# Redesigning a minibinder for a group II intron maturase domain

The target is the maturase-specific domain of a group II intron from Gammaproteobacteria.

Target sequence: MAKLRPLLKRSRGQSLTTTIRNLNPVLRGWANYYRLTASKRSVEALDGWIRRRLRLILWQQWKRTRTRARNLVRLGLTEIRAWRSATNGRGPWWNSGASHMNAALPKRVFDRLSLASLLDTMTRLQSRP

Starting binder: MSKEAKKALKKLTELQYAVFDIQYDYEIKAQSLKEDGAPEEEIQAAKDKAFRAMMISVAIGKIQDEVDKL

Predicted starting complex, target first:
């Protein structure tokens, strides 16, 4: 949690926690429909897309190379990997799906922030009589 | 599964992600229209486009299921 607090402070009125709170009602509505029509693969892809969109938001909020490298170090990357990643010249969407962002912001971080999981919701709904 | 089939799955996933972006954008548009008191017809039109994007994402998933068998 202490490693997450600097990343959670508001910037332009957007925080990761606030973004997740606003996103969860939309995700719950989607789960109801996807339960009727989608495969497990599609639901897993949607869950992955959600996490990647959230990583994209953070990457874009960090803006500057120094900020990106520092935040990656705070999230557990080595200094060498963090600087190499922050200076790779790739776009924001590429970085949001790259190994450094997945390592810094794995699924368990989003679970601690109460991000709804469509796969878990779909599994729970399908096991009801 | 061959190396080429794995590449195809990755490309299909990136396409599916683009469709999820479209679906999300229309969901947010519908929500914004509703909050602004827009006519029900405008709200429903945005919801219909979000639903169509969702149908496309499901169809891509079915294609991925078939590629997975290669």
């Amino acid at each position: 949690m202490a490693k997450l607090r600097p990343l959670l402070k508001r910037s332009r009125g957007q925080s990761l926690t606030t973004t997740i709170r606003n996103l969860n009602p939309v995700l719950r509505g989607w789960a109801n429909y996807y339960r009727l029509t989608a495969s497990k693969r599609s639901v897993e892809a949607l869950d992955g897309w959600i996490r990647r969109r959230l990583r994209l938001i953070l990457w874009q909020q960090w803006k500057r190379t120094r900020t990106r490298a520092r935040n990656l170090v705070r999230l557990g990357l080595t200094e060498i990997r963090a600087w190499r990643s922050a200076t790779n010249g790739r776009g924001p969407w590429w970085n949001s799906g790259a190994s450094h962002m997945n390592a810094a912001l794995p699924k368990r971080v989003f679970d601690r922030l109460s991000l709804a999981s469509l796969l878990d919701t779909m599994t729970r709904l399908q096991s009801r009589p | 599964m061959s190396k080429e089939a794995k590449k195809a799955l990755k490309k299909l996933t990136e396409l599916q992600y683009a469709v999820f972006d479209i679906q999300y954008d229309y969901e947010i548009k519908a929500q914004s229209l509703k909050e602004d008191g827009a006519p029900e017809e405008e709200i429903q039109a945005a919801k219909d486009k979000a639903f169509r994007a969702m149908m496309i994402s499901v169809a891509i998933g079915k294609i991925q299921d078939e590629v997975d068998k290669l």

None of these binders has been made or tested, so every structure and binding effect here is a prediction.

## Round 1: E14Y/Q23H

The binder's E14 forms a salt bridge with target R52 and a hydrogen bond to W93, while Q23 rests on target W30 and hydrogen-bonds to Y34. Does E14Y/Q23H preserve, improve or reduce binding?

It reduces predicted binding, and the variant cannot be placed reliably. Tyrosine gives up the charge pairing and histidine may miss glutamine's hydrogen bond; either could matter. The starting design stays.

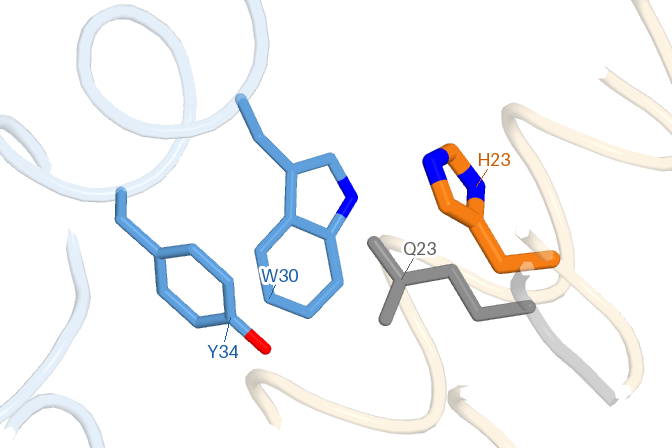
Q23H near target W30 and Y34, with the old side chain gray, the new one orange and target residues blue. Each close-up shows one of several predicted models, with close polar atoms joined by dashes; a bond that most other predictions lack is treated as absent in the text.

## Round 2: E27G/F51H

Binder E27 lies against target W30, and F51 against target Y33. Is E27G/F51H worth making?

Probably, yes: a large gain is predicted. G27 only grazes target V26 and W30, and H51 keeps the Y33 contact. Binder I28 now reaches target L23, Q31 reaches V26, and K62 hydrogen-bonds to the T37 backbone, though some contacts go, including binder D21's hydrogen bond to W49. Removing a charged side chain may let the first helix settle closer to the hydrophobic surface. Both mutations carry forward.

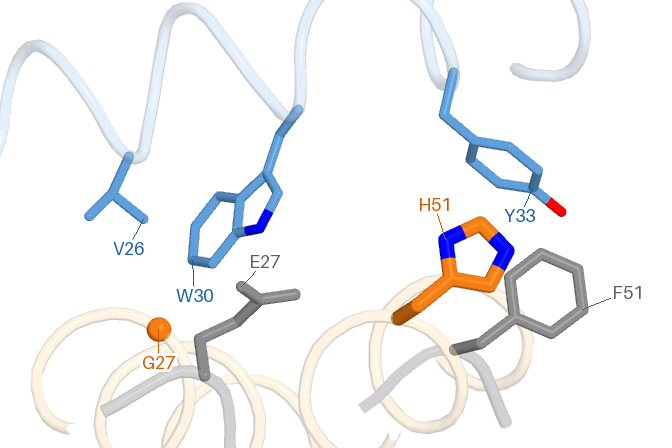
E27G/F51H beside target V26, W30 and Y33.

## Round 3: G27E/M55E

Binder G27 skims target V26 and W30, and M55 rests on target Y33. Is the binder worse after G27E/M55E than the best design so far?

Yes, it is predicted to bind much worse. E27 presses on V26, E55 nearly loses Y33, and the contacts that binder I28, Q31 and K62 just gained disappear. That reversal suggests position 27 needs to stay small, although E55 may share the blame.

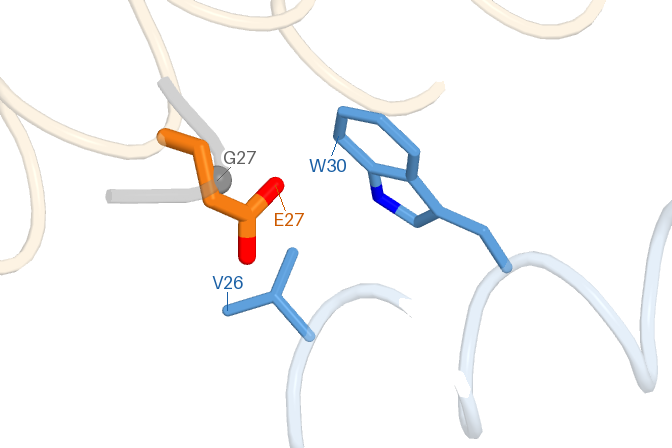
G27E next to target V26 and W30.

## Round 4: Q23L/M54E

Binder Q23 contacts target W30 and Y34, and M54 nestles against target W30, Y33 and Y34. Would switching to Q23L/M54E improve our hit?

No, it is a major predicted setback, with no dependable pose. Burying glutamate among aromatic rings is a plausible cause, since its charge would lose water without gaining a partner. This pair cannot reveal leucine's own effect.

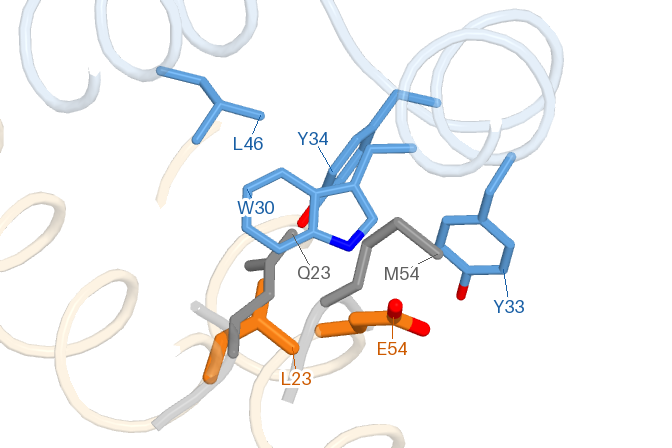
Q23L/M54E among target W30, Y33, Y34 and L46.

## Round 5: F20E/V58K

Binder F20 sits on target A45, L46 and W49, and V58 on target Y34 and A38. Will F20E/V58K let the binder engage more strongly?

No, far less strongly in the prediction, which finds no convincing pose. Both mutations put charges where hydrophobic side chains met largely nonpolar surface, probably at a steep cost.

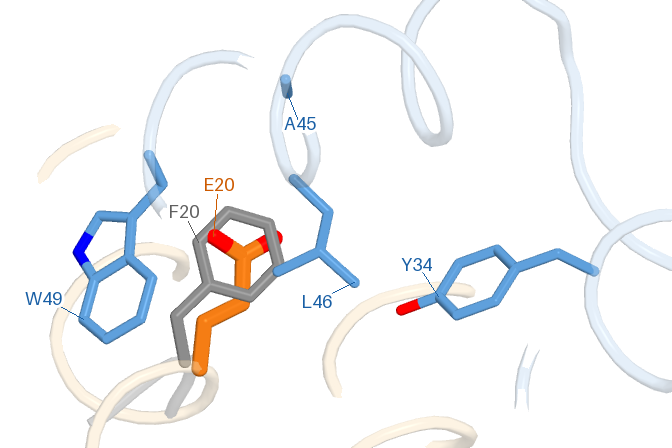
F20E near target Y34, A45, L46 and W49, with the variant laid onto the earlier pose.

## Round 6: Y24D/D68E

Binder Y24 spans target L23, W49 and R53, while D68 pairs with target R41. Is Y24D/D68E likely to strengthen binding?

No, a sharp weakening is expected, and the pose becomes uncertain. D68E keeps its charge, so the likelier culprit is replacing a broad ring with a short acid.

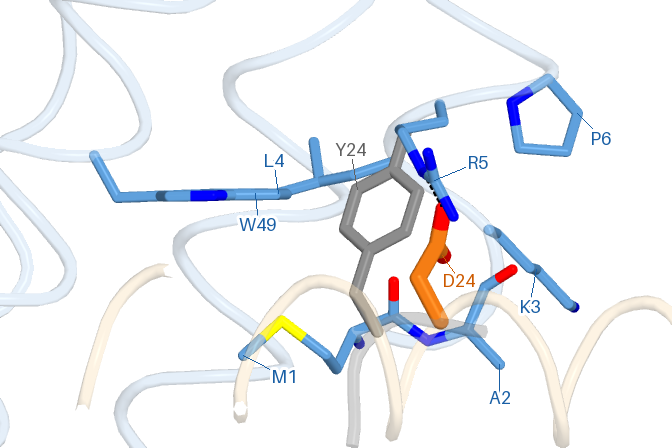
Y24D shown with target residues M1 through P6 and W49.

## Round 7: I28W/D65W

Binder I28 touches target L23, and D65 makes a hydrogen bond to target S39 and a salt bridge with R41. What does I28W/D65W do to binding?

It greatly reduces predicted binding. W28 spreads over target T19, N22 and L23, but W65 finds no stable partner, and binder D25 loses its salt bridge with R53. The extra surface apparently cannot repay the lost polar interactions.

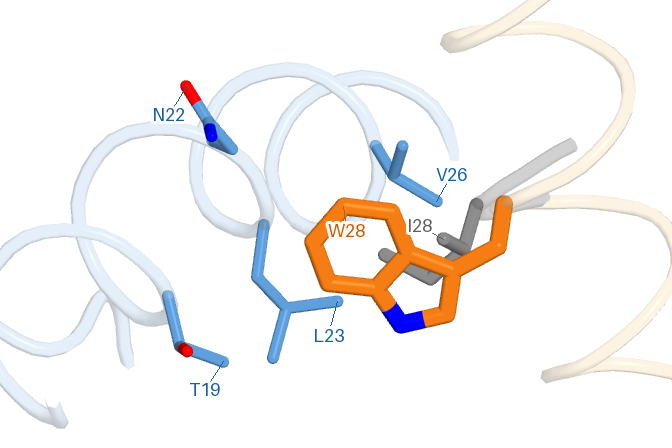
I28W beside target T19, N22, L23 and V26.

## Round 8: G27D/Q64L

Binder G27 sits lightly by target V26 and W30, and Q64 leans on target R41. Is G27D/Q64L worth it?

Probably not; predicted binding falls steeply. D27 contacts V26 and hydrogen-bonds to W30, while L64 slips almost clear of R41. As in round 3, binder I28 and Q31 lose their hold on target L23 and V26, suggesting that a side chain at 27 props the helix away.

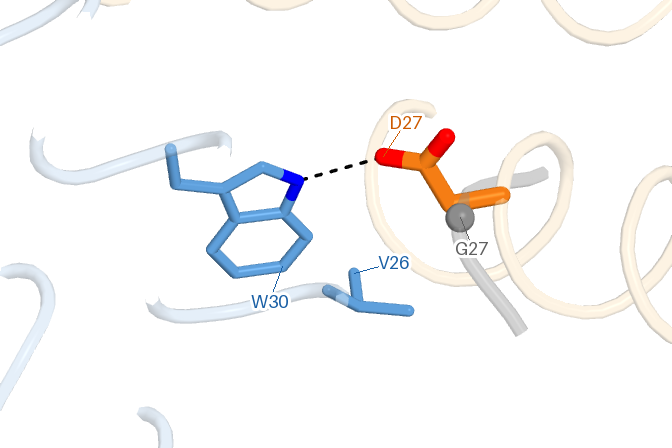
G27D against target V26 and W30.

## Round 9: F20L/D25N

Binder F20 covers target A45, L46 and W49, and D25 forms a salt bridge with target R53. Does F20L/D25N make a worse binder?

Yes, much worse by prediction. L20 keeps L46 and W49 but misses A45, and neutral N25 hardly reaches R53. These conservative mutations give up both coverage and a charge pair, and either loss could explain the drop.

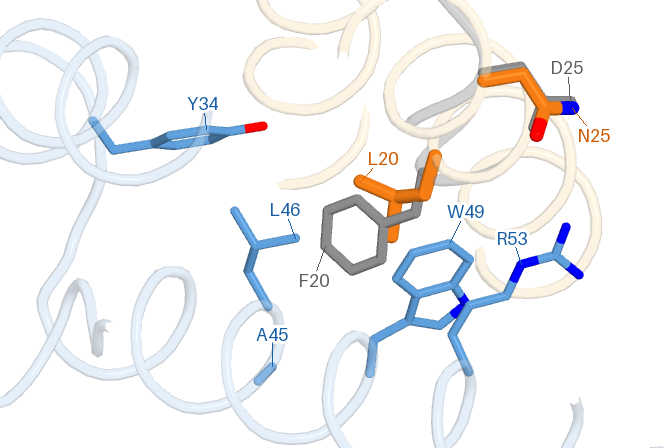
F20L/D25N with target Y34, A45, L46, W49 and R53.

## Round 10: D21S/Q23L

Binder D21 touches target W49 and pairs with R53; Q23 rests on target W30 and hydrogen-bonds to Y34. Would adopting D21S/Q23L improve our hit?

Yes, an improvement is predicted. S21 keeps the W49 contact, and binder L23 bridges target W30 and L46. That hydrophobic fit may outweigh the lost salt bridge and hydrogen bond, along with contacts shed by binder I28, M55 and K62. Both mutations carry forward, and Q23L's presence here points to M54E as the trouble in round 4.

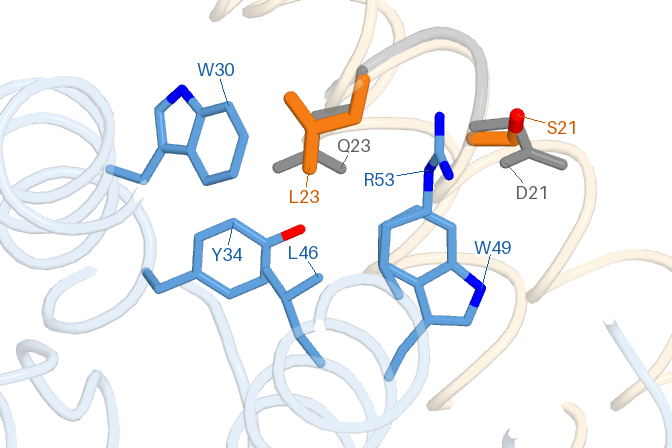
D21S/Q23L among target W30, Y34, L46, W49 and R53.

## Round 11: Y17T/Y24F

Binder Y17 lies on target W49 and W93, and Y24 now touches target L23, W49, I50 and R53. Will Y17T/Y24F grip the target more strongly?

No, the predicted grip is weaker. T17 loses W93 and only brushes W49, while F24 keeps everything except I50. Losing the ring at 17 looks like the bigger cost.

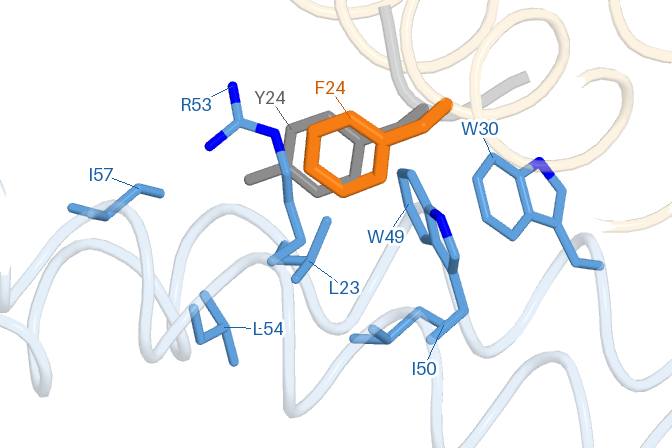
Y24F with nearby target residues including L23, W49, I50 and R53.

## Round 12: Y24H/M54V

Binder Y24 reaches target L23, W49, I50 and R53, and M54 meets target W30, Y33 and Y34. Is Y24H/M54V likely to strengthen binding?

No, it is expected to weaken it. H24 retains only W49, and V54 falls short of W30. Binder S57 and Q64 gain hydrogen bonds to target S42 and R41, but these seem not to compensate for the smaller side chains.

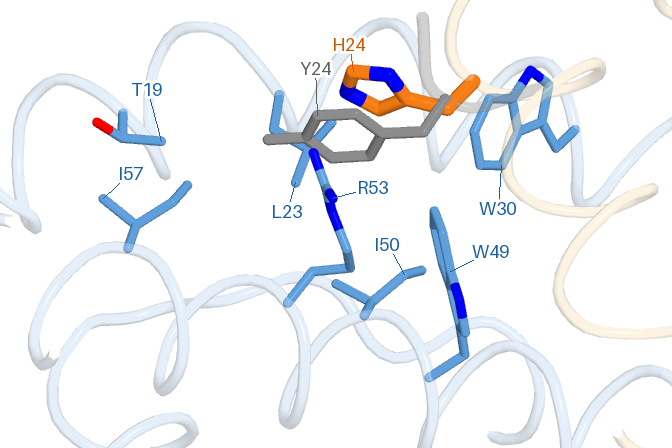
Y24H with nearby target residues including L23, W49, I50 and R53.

## Round 13: L23V/V58P

Binder L23 sits between target W30 and L46, and V58 contacts target Y34, T37 and A38. Is binding preserved, improved or reduced by L23V/V58P?

Predicted binding is heavily reduced. The pose shifts, leaving V23 with only W30 and P58 with only Y34. Valine has less reach than leucine, and proline probably distorts the second helix.

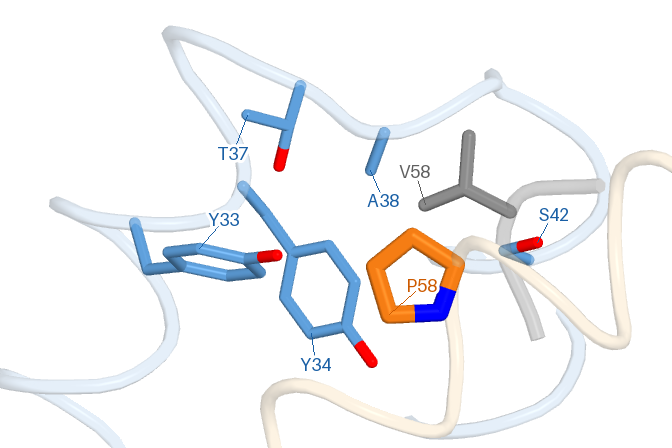
V58P near target Y33, Y34, T37, A38 and S42.

## Round 14: S21N/D68T

Binder S21 touches target W49, and D68 forms a salt bridge with target R41. Is S21N/D68T worth the change?

Not for binding, which is expected to stay about level. N21 still meets W49, while T68 all but lets go of R41. That salt bridge seems dispensable, perhaps because binder D65 also pairs with R41. The round 10 design stays.

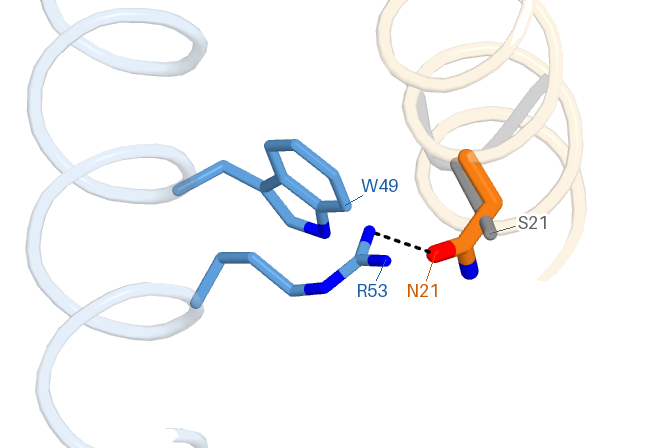
S21N beside target W49 and R53.

## Round 15: Y24T/E35K

Binder Y24 lies across target L23, W49, I50 and R53, whereas E35 just brushes target N22. Is the binder worse after Y24T/E35K?

Yes, it is predicted to be far worse. T24 touches only target W30 and W49, and K35 remains peripheral. Lost coverage at 24 is the likely cause, though adding positive charge against an arginine-rich target may also hurt.

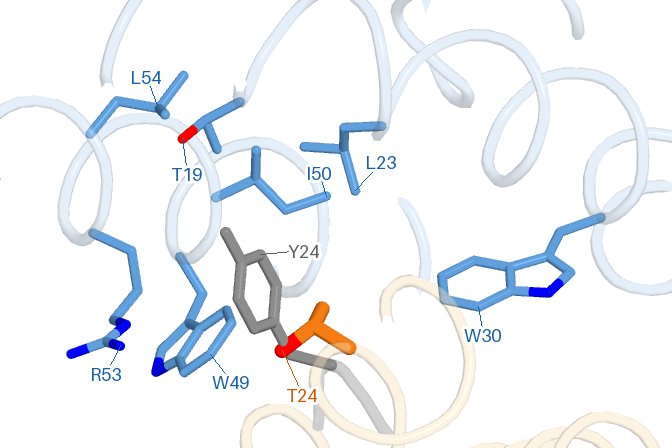
Y24T with nearby target residues including L23, W30, W49, I50 and R53.

## Round 16: F20M/G27V

Binder F20 rests on target A45, L46 and W49, and G27 grazes target V26 and W30. Would moving to F20M/G27V improve our hit?

No, the prediction is a large setback with no trustworthy pose. Methionine lacks phenylalanine's flat face, and valine may crowd the space glycine leaves, so hydrophobicity alone seems insufficient.

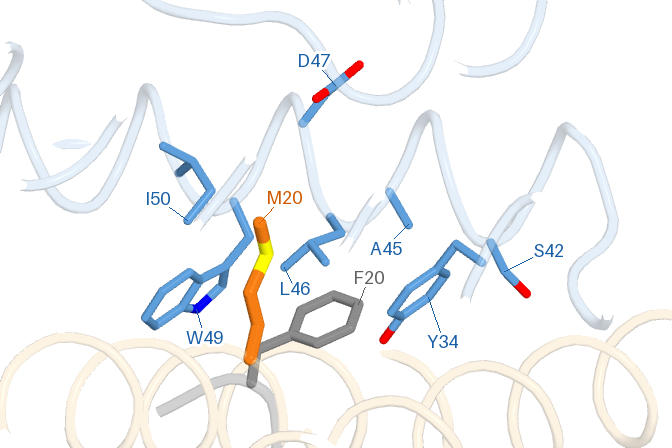
F20M near target A45, L46 and W49, with the variant laid onto the earlier pose.

## Round 17: L9D/Y17R

Binder L9 makes faint contact with target R41, and Y17 lies against target W49 and W93. Will L9D/Y17R engage the target more strongly?

No, modelled engagement is much weaker. The binder adopts a different pose, with R17 on target Q60 and D9 skimming G91, P92 and W93. Arginine may be a poor substitute for tyrosine on this positively charged surface, and aspartate could unsettle the binder's helix.

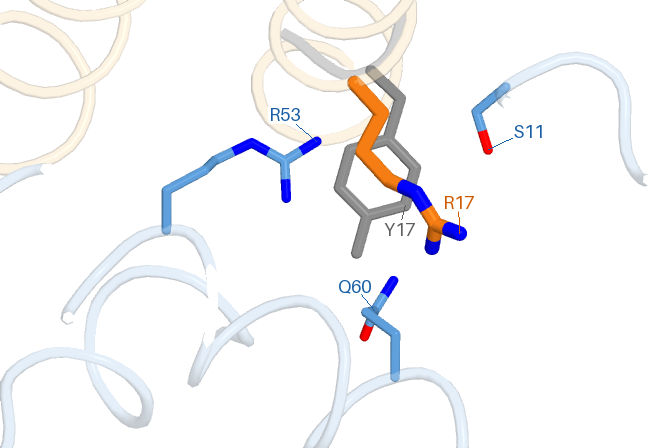
Y17R with target S11, R53 and Q60, and the old binder laid onto the new pose.

## What this target wants

The best design overall comes from round 10 and carries D21S/Q23L/E27G/F51H. Its interface is modelled with confidence, and it is predicted to bind far better than the starting design.

Final binder: MSKEAKKALKKLTELQYAVFSILYDYGIKAQSLKEDGAPEEEIQAAKDKAHRAMMISVAIGKIQDEVDKL

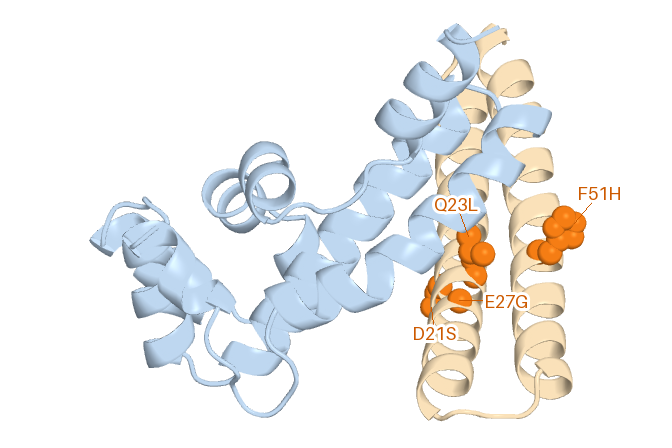
The final complex, with the target pale blue, the binder pale orange and side chains changed from the start as orange spheres.

Because the mutations came in pairs, each position's preference is an inference. On the binder's first helix, the predictions favor large aromatics at Y17, F20 and Y24, surrounding target W49. They also favor leucine at 23 to bridge target W30 and L46, and glycine at 27, which may let Q31 reach target V26. Binder position 21 accepts a small, neutral polar residue.

On the second helix, they favor hydrophobic M54 and V58 against the target's W30, Y33, Y34 and A38 patch, with H51 on Y33 and S57 hydrogen-bonding to Y34. Binder D65 looks worth keeping opposite target R41, while D68 appears optional.

The predictions argue against charges at the binder's hydrophobic contacts, smaller replacements for its three aromatic anchors, added bulk at 27 and proline within the second helix.